Side-chain recognition between a nanobody and a bacterial RNA methyltransferase

The target, a bacterial RNA methyltransferase (possibly one domain of it): MVYDQNLELAIDGVCNRWRGLKKKSMFGGIGYLLNGNMAFGIWQDHLVVRCGPKPYQECLEKDHTRVFDVTGRVMKGWVMVAPAGWAKTATLKAWMEIGRSFAKTLPPK

The starting nanobody, numbered sequentially along the chain: QVQLVESGGGLVQAGGSLKVSCAASGRTSGISAMAWFRQAPGKEREFVSGINSGGFIRYADSVKGRFTISRDNTKNTVSLQMDSLKPEDTAVYYCAAEVWSSGSDFFGSSTTYWGQGTQVTVSS

Folding the sequences together gives this model.
């Protein structure tokens, strides 16, 4: 698998008791889906967060963030967080809660 | 809708080198990662090395320091340079490509395409 395994361990440690969350592993990344809707994931060494349209601009203004464009287009409502932005557990958890909060607003799949 | 063609397999003596290549064609714009797997007789297919679209590289522990994966920026071609080959490296080497489809959920859909494999035989 071609993604950061230390980030995977850190995410799993934070969310291991979160209900409704399913992990989907692929070569290039991992998705964590809340009731079938992605909340956050991993691409390379970056945390991917689905923050949604309302907080999107505010999230991009935070340190160590960038647009999520690995599909060939910028995906509004999604950000990537570099290692410096997820290295501390408290900061990692705060990002994960942003993604979790948005995914909770979506119909279950 | 992605076709993968491996080439470069063959017979080589232990300690020797060989390079295998994989060319992707078709709808390649959605490829998120390409990887090499191998399967020895009587064993399960195992991951060897992979490279994602952003250039992040990984190796299985058994090949680190001996194998080098690379990608041609102008072609959807991924190569595996195999140095210091051992008899236990004998296997069919398969190229794989992962394609992520966009929908409402980025990671909700993916398809893995496989090549037909190329035989690598390392004699003692």
């Amino acid at each position: 698998m071609v993604y950061d395994q230390n980030l995977e361990l850190a995410i799993d440690g934070v969310c291991n008791r979160w209900r409704g969350l399913k992990k989907k592993s692929m070569f290039g990344g991992i998705g964590y889906l809340l009731n079938g809707n992605m909340a956050f994931g991993i691409w390379q060494d970056h945390l991917v967060v689905r923050c949604g349209p309302k907080p999107y601009q505010e999230c991009l203004e935070k340190d160590h963030t960038r647009v999520f464009d690995v599909t060939g287009r910028v995906m509004k409502g999604w950000v990537m967080v570099a290692p410096a932005g997820w290295a501390k557990t408290a900061t990692l958890k705060a990002w994960m809660e942003i993604g979790r909060s948005f995914a909770k607003t979506l119909p279950p799949k | 809708q992605v076709q993968l063609v491996e080439s470069g397999g063959g017979l080589v003596q232990a300690g020797g080198s060989l390079k295998v290549s994989c060319a992707a064609s078709g709808r390649t714009s959605g490829i998120s990662a390409m990887a090499w797997f191998r399967q020895a007789p009587g064993k399960e297919r195992e991951f060897v090395s992979g490279i994602n679209s952003g250039g992040f590289i990984r190796y299985a522990d058994s090949v680190k320091g001996r194998f080098t994966i690379s990608r041609d920026n102008t072609k959807n071609t991924v190569s595996l340079q195999m140095d210091s080959l051992k008899p236990e490296d004998t296997a069919v080497y398969y190229c794989a490509a992962e394609v992520w489809s966009s929908g409402s959920d980025f990671f909700g859909s993916s398809t893995t395409y496989w090549g037909q494999g190329t035989q690598v035989t390392v004699s003692s």

All structures and outcomes were computed, with each change judged from a modelled interface and not by experiment.

The first step substituted the nanobody's F106W in CDR3, where phenylalanine lay against the target's F68, T71, M75 and W78. It was predicted to be neutral, and the starting design remained the incumbent. The variant could not be placed reliably, leaving the fit of the larger ring unknown.

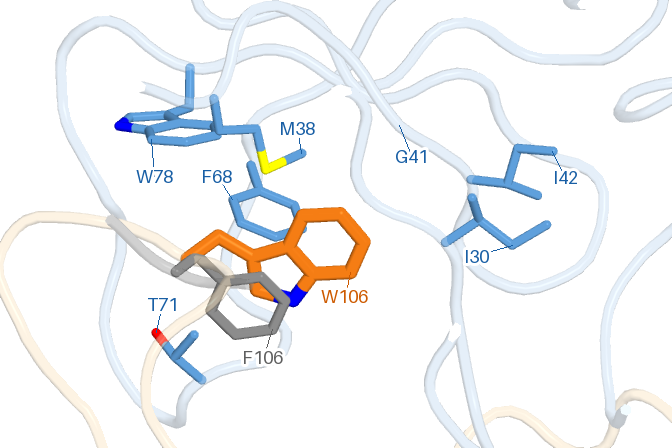
F106W near the target's F68, T71 and W78, with the old side chain gray, the new one orange and target residues blue. Here and below, any dashes link polar atoms that lie close in one sampled model; only those that persist from model to model count as bonds in the text.

Next came F107T, at a ring resting on the target's M26, G29, I30, G31 and M38. This was expected to reduce affinity and was dropped. No dependable pose emerged, but small, polar threonine probably could not cover this nonpolar patch.

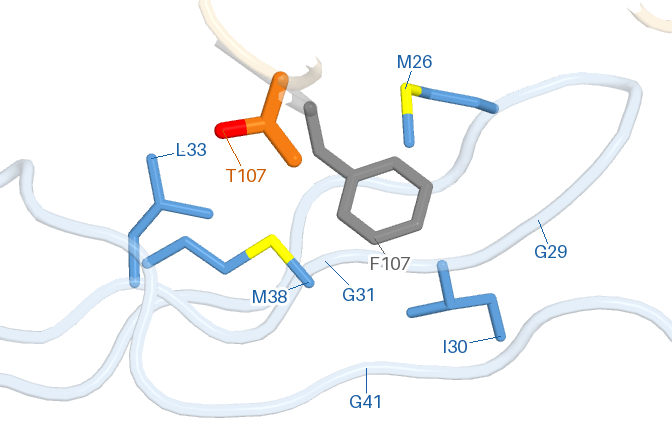
F107T near the target's M26, I30 and M38.

The third step combined S53T, F56I and R58F in CDR2 with S104A in CDR3. S53 had grazed the target's W43, F56 had met V2, Y3 and Q44, R58 had hydrogen-bonded to M1 and Q5, and the S104 backbone to R50. The set was predicted to be harmful and was discarded. Its pose was uncertain, and no single substitution could be blamed.

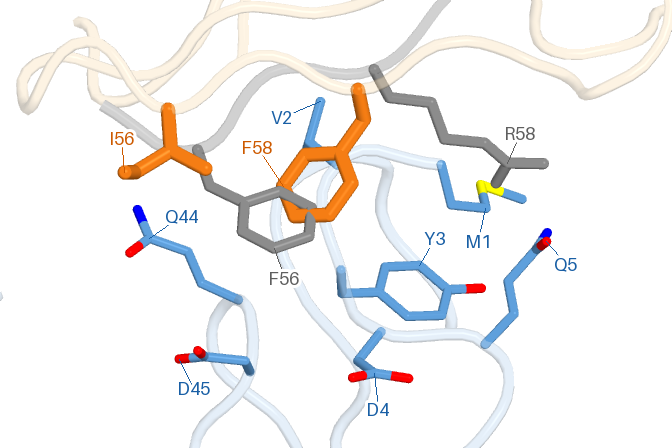
R58F and F56I near the target's V2, Y3, Q5 and Q44.

F56Y revisited that ring, together with A97V and E98I in CDR3. A97 had skimmed the target's F27, while E98 lay against M26 and F27 and hydrogen-bonded to the backbone of F27 and G28. Affinity was expected to fall, so the incumbent stood. There was no reliable pose, though isoleucine could not have supplied glutamate's hydrogen bonds.

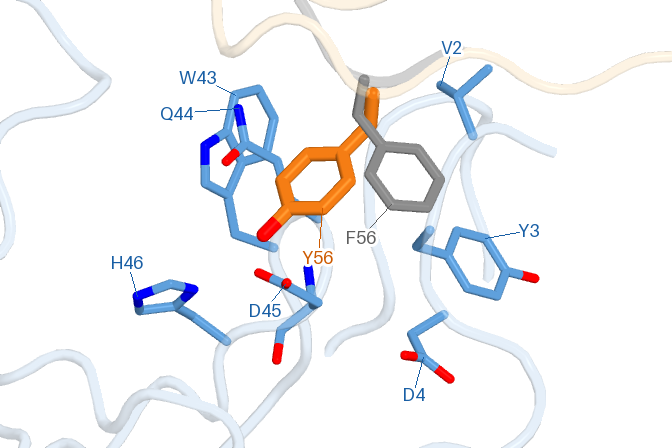
F56Y, laid onto the earlier pose, near the target's V2, Y3 and Q44.

The fifth step made E98Q, S104V and F107W, altering the CDR3 residues beside the target's F27, R50 and I30, respectively. Predicted to be beneficial, this variant became the incumbent. Q98 kept the hydrogen bond to the target's G28, V104 only brushed R50 and K109, and W107 extended the old contacts to I42, V48 and F68. Greater nonpolar burial may have helped, although it was not tested alone.

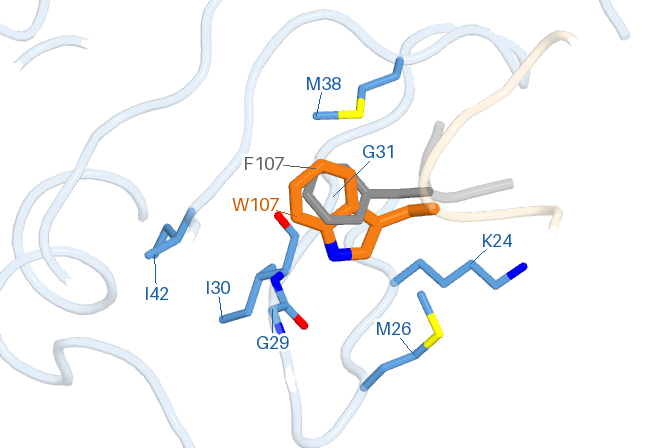
F107W near the target's M26, I30, M38 and I42.

W107F then restored the smaller ring, alongside R58W and, in CDR1, S32N. R58 had been hydrogen-bonded to the target's Y3 and Q5, and S32 had leaned on W43. The combination was predicted to be deleterious and was set aside. Without a trustworthy pose, the cause remained unresolved.

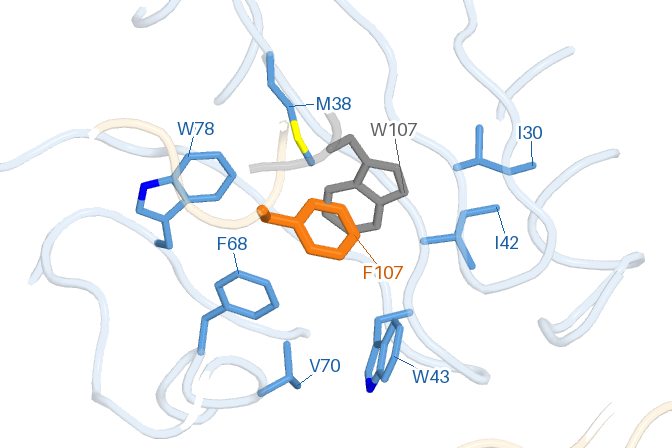
W107F, laid onto the earlier pose, near the target's I30, M38, I42 and F68.

The seventh step repeated W107F with R58N, V104D and G108A. Besides the contacts of R58 and W107 just described, V104 had lightly touched the target's R50 and K109, and G108 its K24. These substitutions were expected to enhance affinity, and all were kept. The backbones of F107 and A108 hydrogen-bonded to the target's K24, N58 bonded to the M1 backbone, and the nanobody's unchanged D105 gained a salt bridge with R50. Better polar pairing plausibly contributed, and tryptophan at 107 was evidently dispensable.

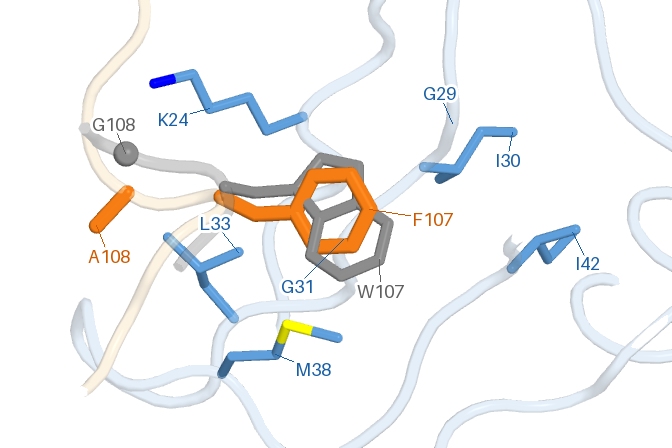
W107F and G108A near the target's K24, I30 and M38.

N52S shortened a CDR2 residue that touched the target's V2, W43 and Q44 and hydrogen-bonded to Q44. The substitution was predicted to be helpful and was adopted. The pose shifted: S52 and the backbone of G54 both hydrogen-bonded to the backbone of the target's V70, while the nanobody's F56 left V2 and Y3 for W43 and V70. The shorter side chain apparently let CDR2 settle against the V70 loop.

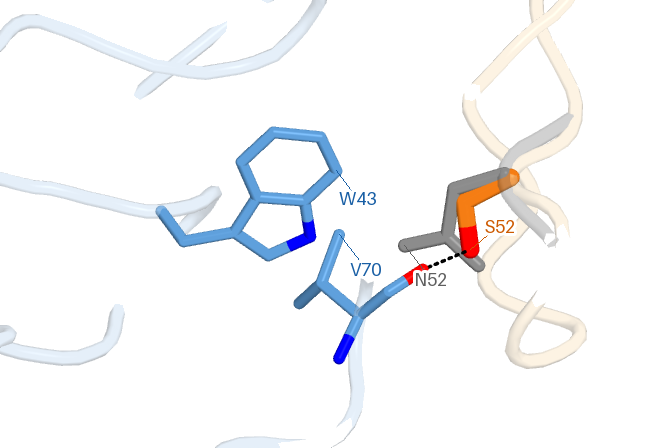
N52S, with the old binder laid onto the new pose, near the target's W43 and V70.

The ninth step introduced S32N, Q98F, S102Y and S109Q. S32 now lay against the target's T71 and Q98 against M26 and F27, while S102 and S109 had only fringe contacts with R73 and K24. A large loss of affinity was expected, and none was retained. The pose was unreliable; since every side chain grew, crowding was one possibility.

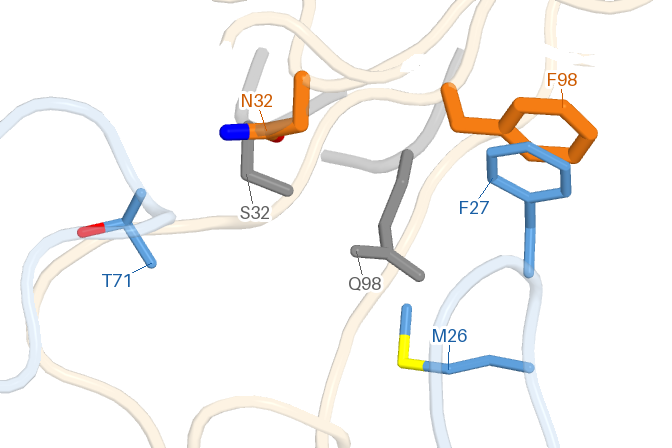
Q98F and S32N near the target's M26, F27 and T71.

S32K, F107R, A108V and T112Y followed. S32 had touched the target's T71, F107 the patch around I30 and M38, A108 K24, and T112 F27. This set was predicted to be very harmful and was rejected. No credible pose resulted, but charged arginine on a nonpolar patch was a likely liability.

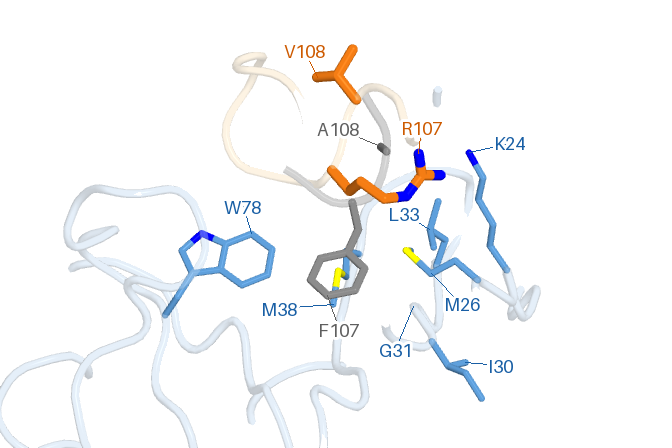
F107R and A108V near the target's K24, I30 and M38.

The eleventh step joined G50S, F56L, A96K and S110W. G50 had no consistent partner, whereas F56 lay on the target's W43, Q44, V70 and M80, A96 on F27, and S110 on M26, with a backbone hydrogen bond to K24. The prediction was strongly deleterious, leaving the incumbent unchanged. With the pose undetermined, the lost ring at 56 and added bulk at 96 and 110 all remained suspects.

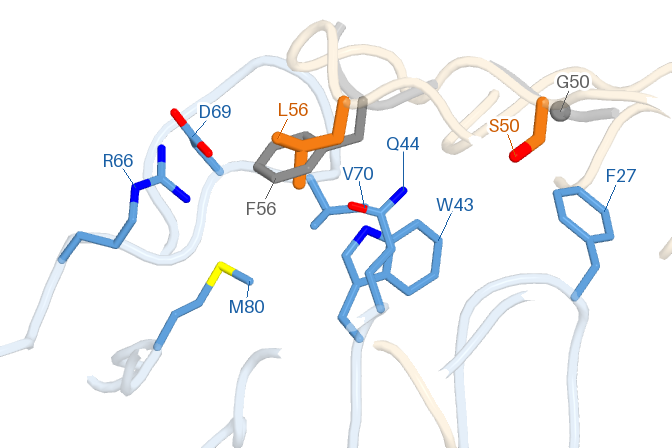
F56L and G50S near the target's F27, W43, V70 and M80.

S53R was then paired with F56Y. S53 had sat loosely beside the target's V70, T71 and G72, and F56 on the surface around W43. The pair was expected to enhance affinity and was carried forward. R53 lay along the target's T71 and G72, while Y56 kept the ring's contacts and added hydrogen bonds to R66 and D69. Tyrosine seemed to suit this polar rim; its appearance in the fourth step had involved other substitutions and preceded the shift in pose.

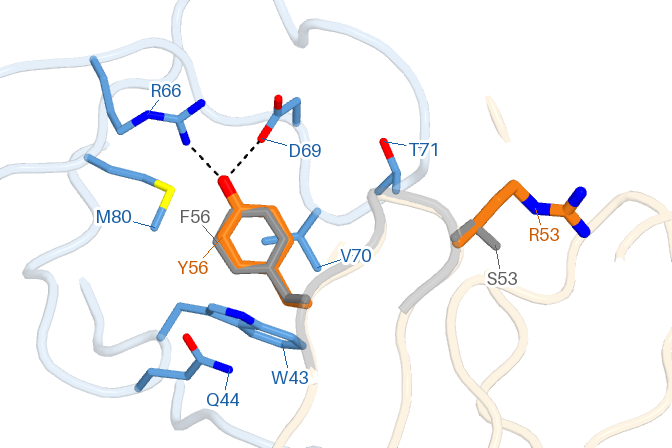
F56Y and S53R near the target's W43, R66, D69 and T71.

N58Y replaced an amide hydrogen-bonded to the target's Q44 and V2 backbone. It was predicted to reduce affinity sharply and was not kept. Y58 contacted the target's V2, F27, G28 and W43 but made neither bond, and the nanobody's D104 lost a salt bridge with K109. The new packing apparently could not compensate, consistent with the earlier sets bearing aromatic residues at 58.

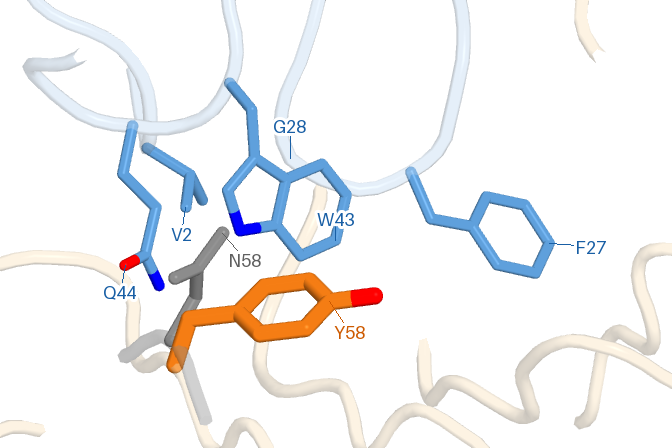
N58Y near the target's V2, F27, W43 and Q44.

Y56W enlarged the ring that lay on the target's W43, Q44, V70 and M80 and bonded to R66 and D69. Predicted to be beneficial, it gave a new incumbent. W56 kept the hydrogen bond to the target's D69, exchanged that to R66 for packing, and reached H46. The indole probably covered more surface while still offering a hydrogen-bond donor.

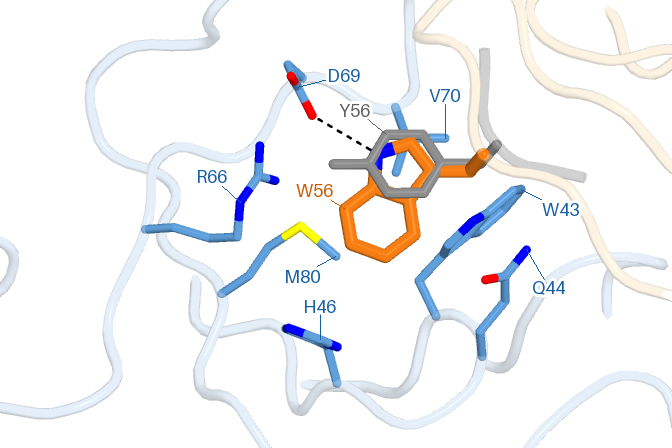
Y56W near the target's W43, H46, R66 and D69.

The fifteenth step made A33V, F106K, F107H and S110D. A33 in CDR1 had touched the target's F27, the two phenylalanines had spanned a surface including M26, M38, F68 and V70, and S110 had met K24 and M26. Affinity was expected to drop greatly, and the variant was abandoned. V33 additionally reached the target's W43, but K106 and H107 held no stable contacts and D110 merely grazed K24. Loss of the nonpolar core was the likeliest explanation.

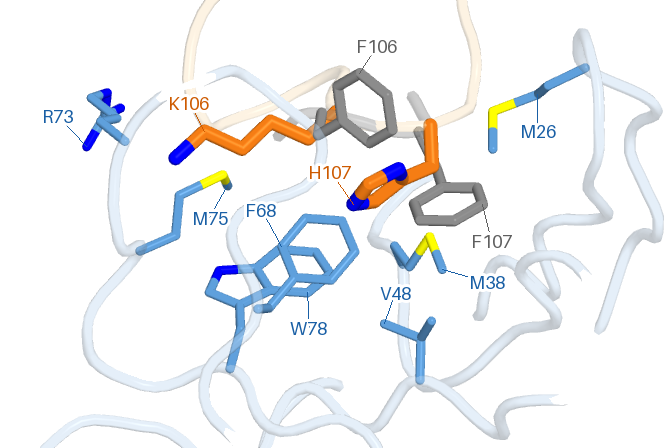
F107H and F106K near the target's M26, M38, F68 and W78.

S110Y altered only the serine that rested on the target's M26 and bonded through its backbone to K24. It was predicted to be highly deleterious and was discarded. Y110 lay against the target's K24, S25 and M26 and hydrogen-bonded to S25, but the K24 bond vanished, as did the nanobody's W56 contact with H46. The bulky ring may have disturbed the seating of the loops.

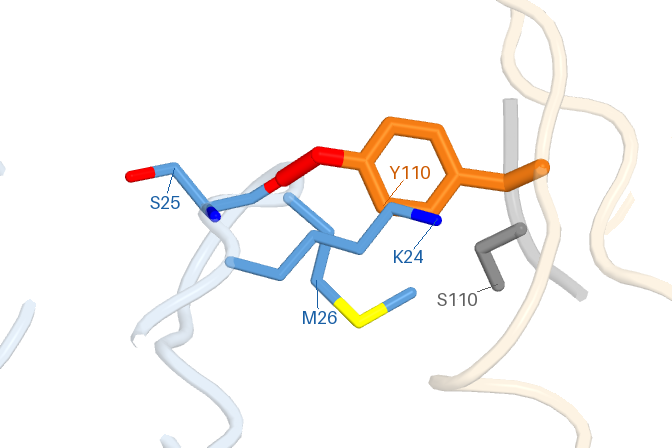
S110Y near the target's K24, S25 and M26.

The best design was therefore the incumbent from the Y56W step. It carried N52S, S53R, F56W, R58N, E98Q, S104D and G108A, had a confidently modelled interface, and was predicted to bind far better than the start.

Its sequence: QVQLVESGGGLVQAGGSLKVSCAASGRTSGISAMAWFRQAPGKEREFVSGISRGGWINYADSVKGRFTISRDNTKNTVSLQMDSLKPEDTAVYYCAAQVWSSGDDFFASSTTYWGQGTQVTVSS

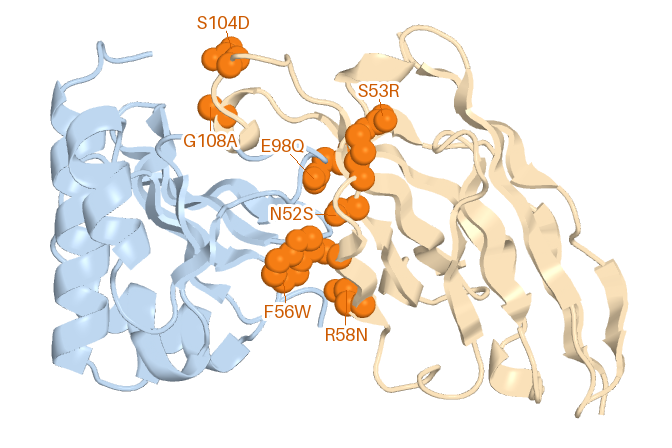
The final complex, with the target pale blue, the nanobody pale orange and side chains differing from the start as orange spheres.

For this target, the predictions favored aromatic residues at the nanobody's 106 and 107, covering the target's M26, I30, M38, F68 and W78. In CDR2 they favored serine at 52 against the target's V70 backbone, a large ring with a hydrogen-bond donor at 56 between W43 and D69, and asparagine at 58 beside V2 and Q44. Small residues at 108 and 110 accompanied backbone bonds to the target's K24, and aspartates at 104 and 105 paired with K109 and R50, though their separate worth was untested. The clearest things to avoid were threonine at 107 and tyrosine at 58 or 110. Combined substitutions also argued, less directly, against charge at 106 or 107 and against bulky hydrophobic residues at 98, beside the target's F27.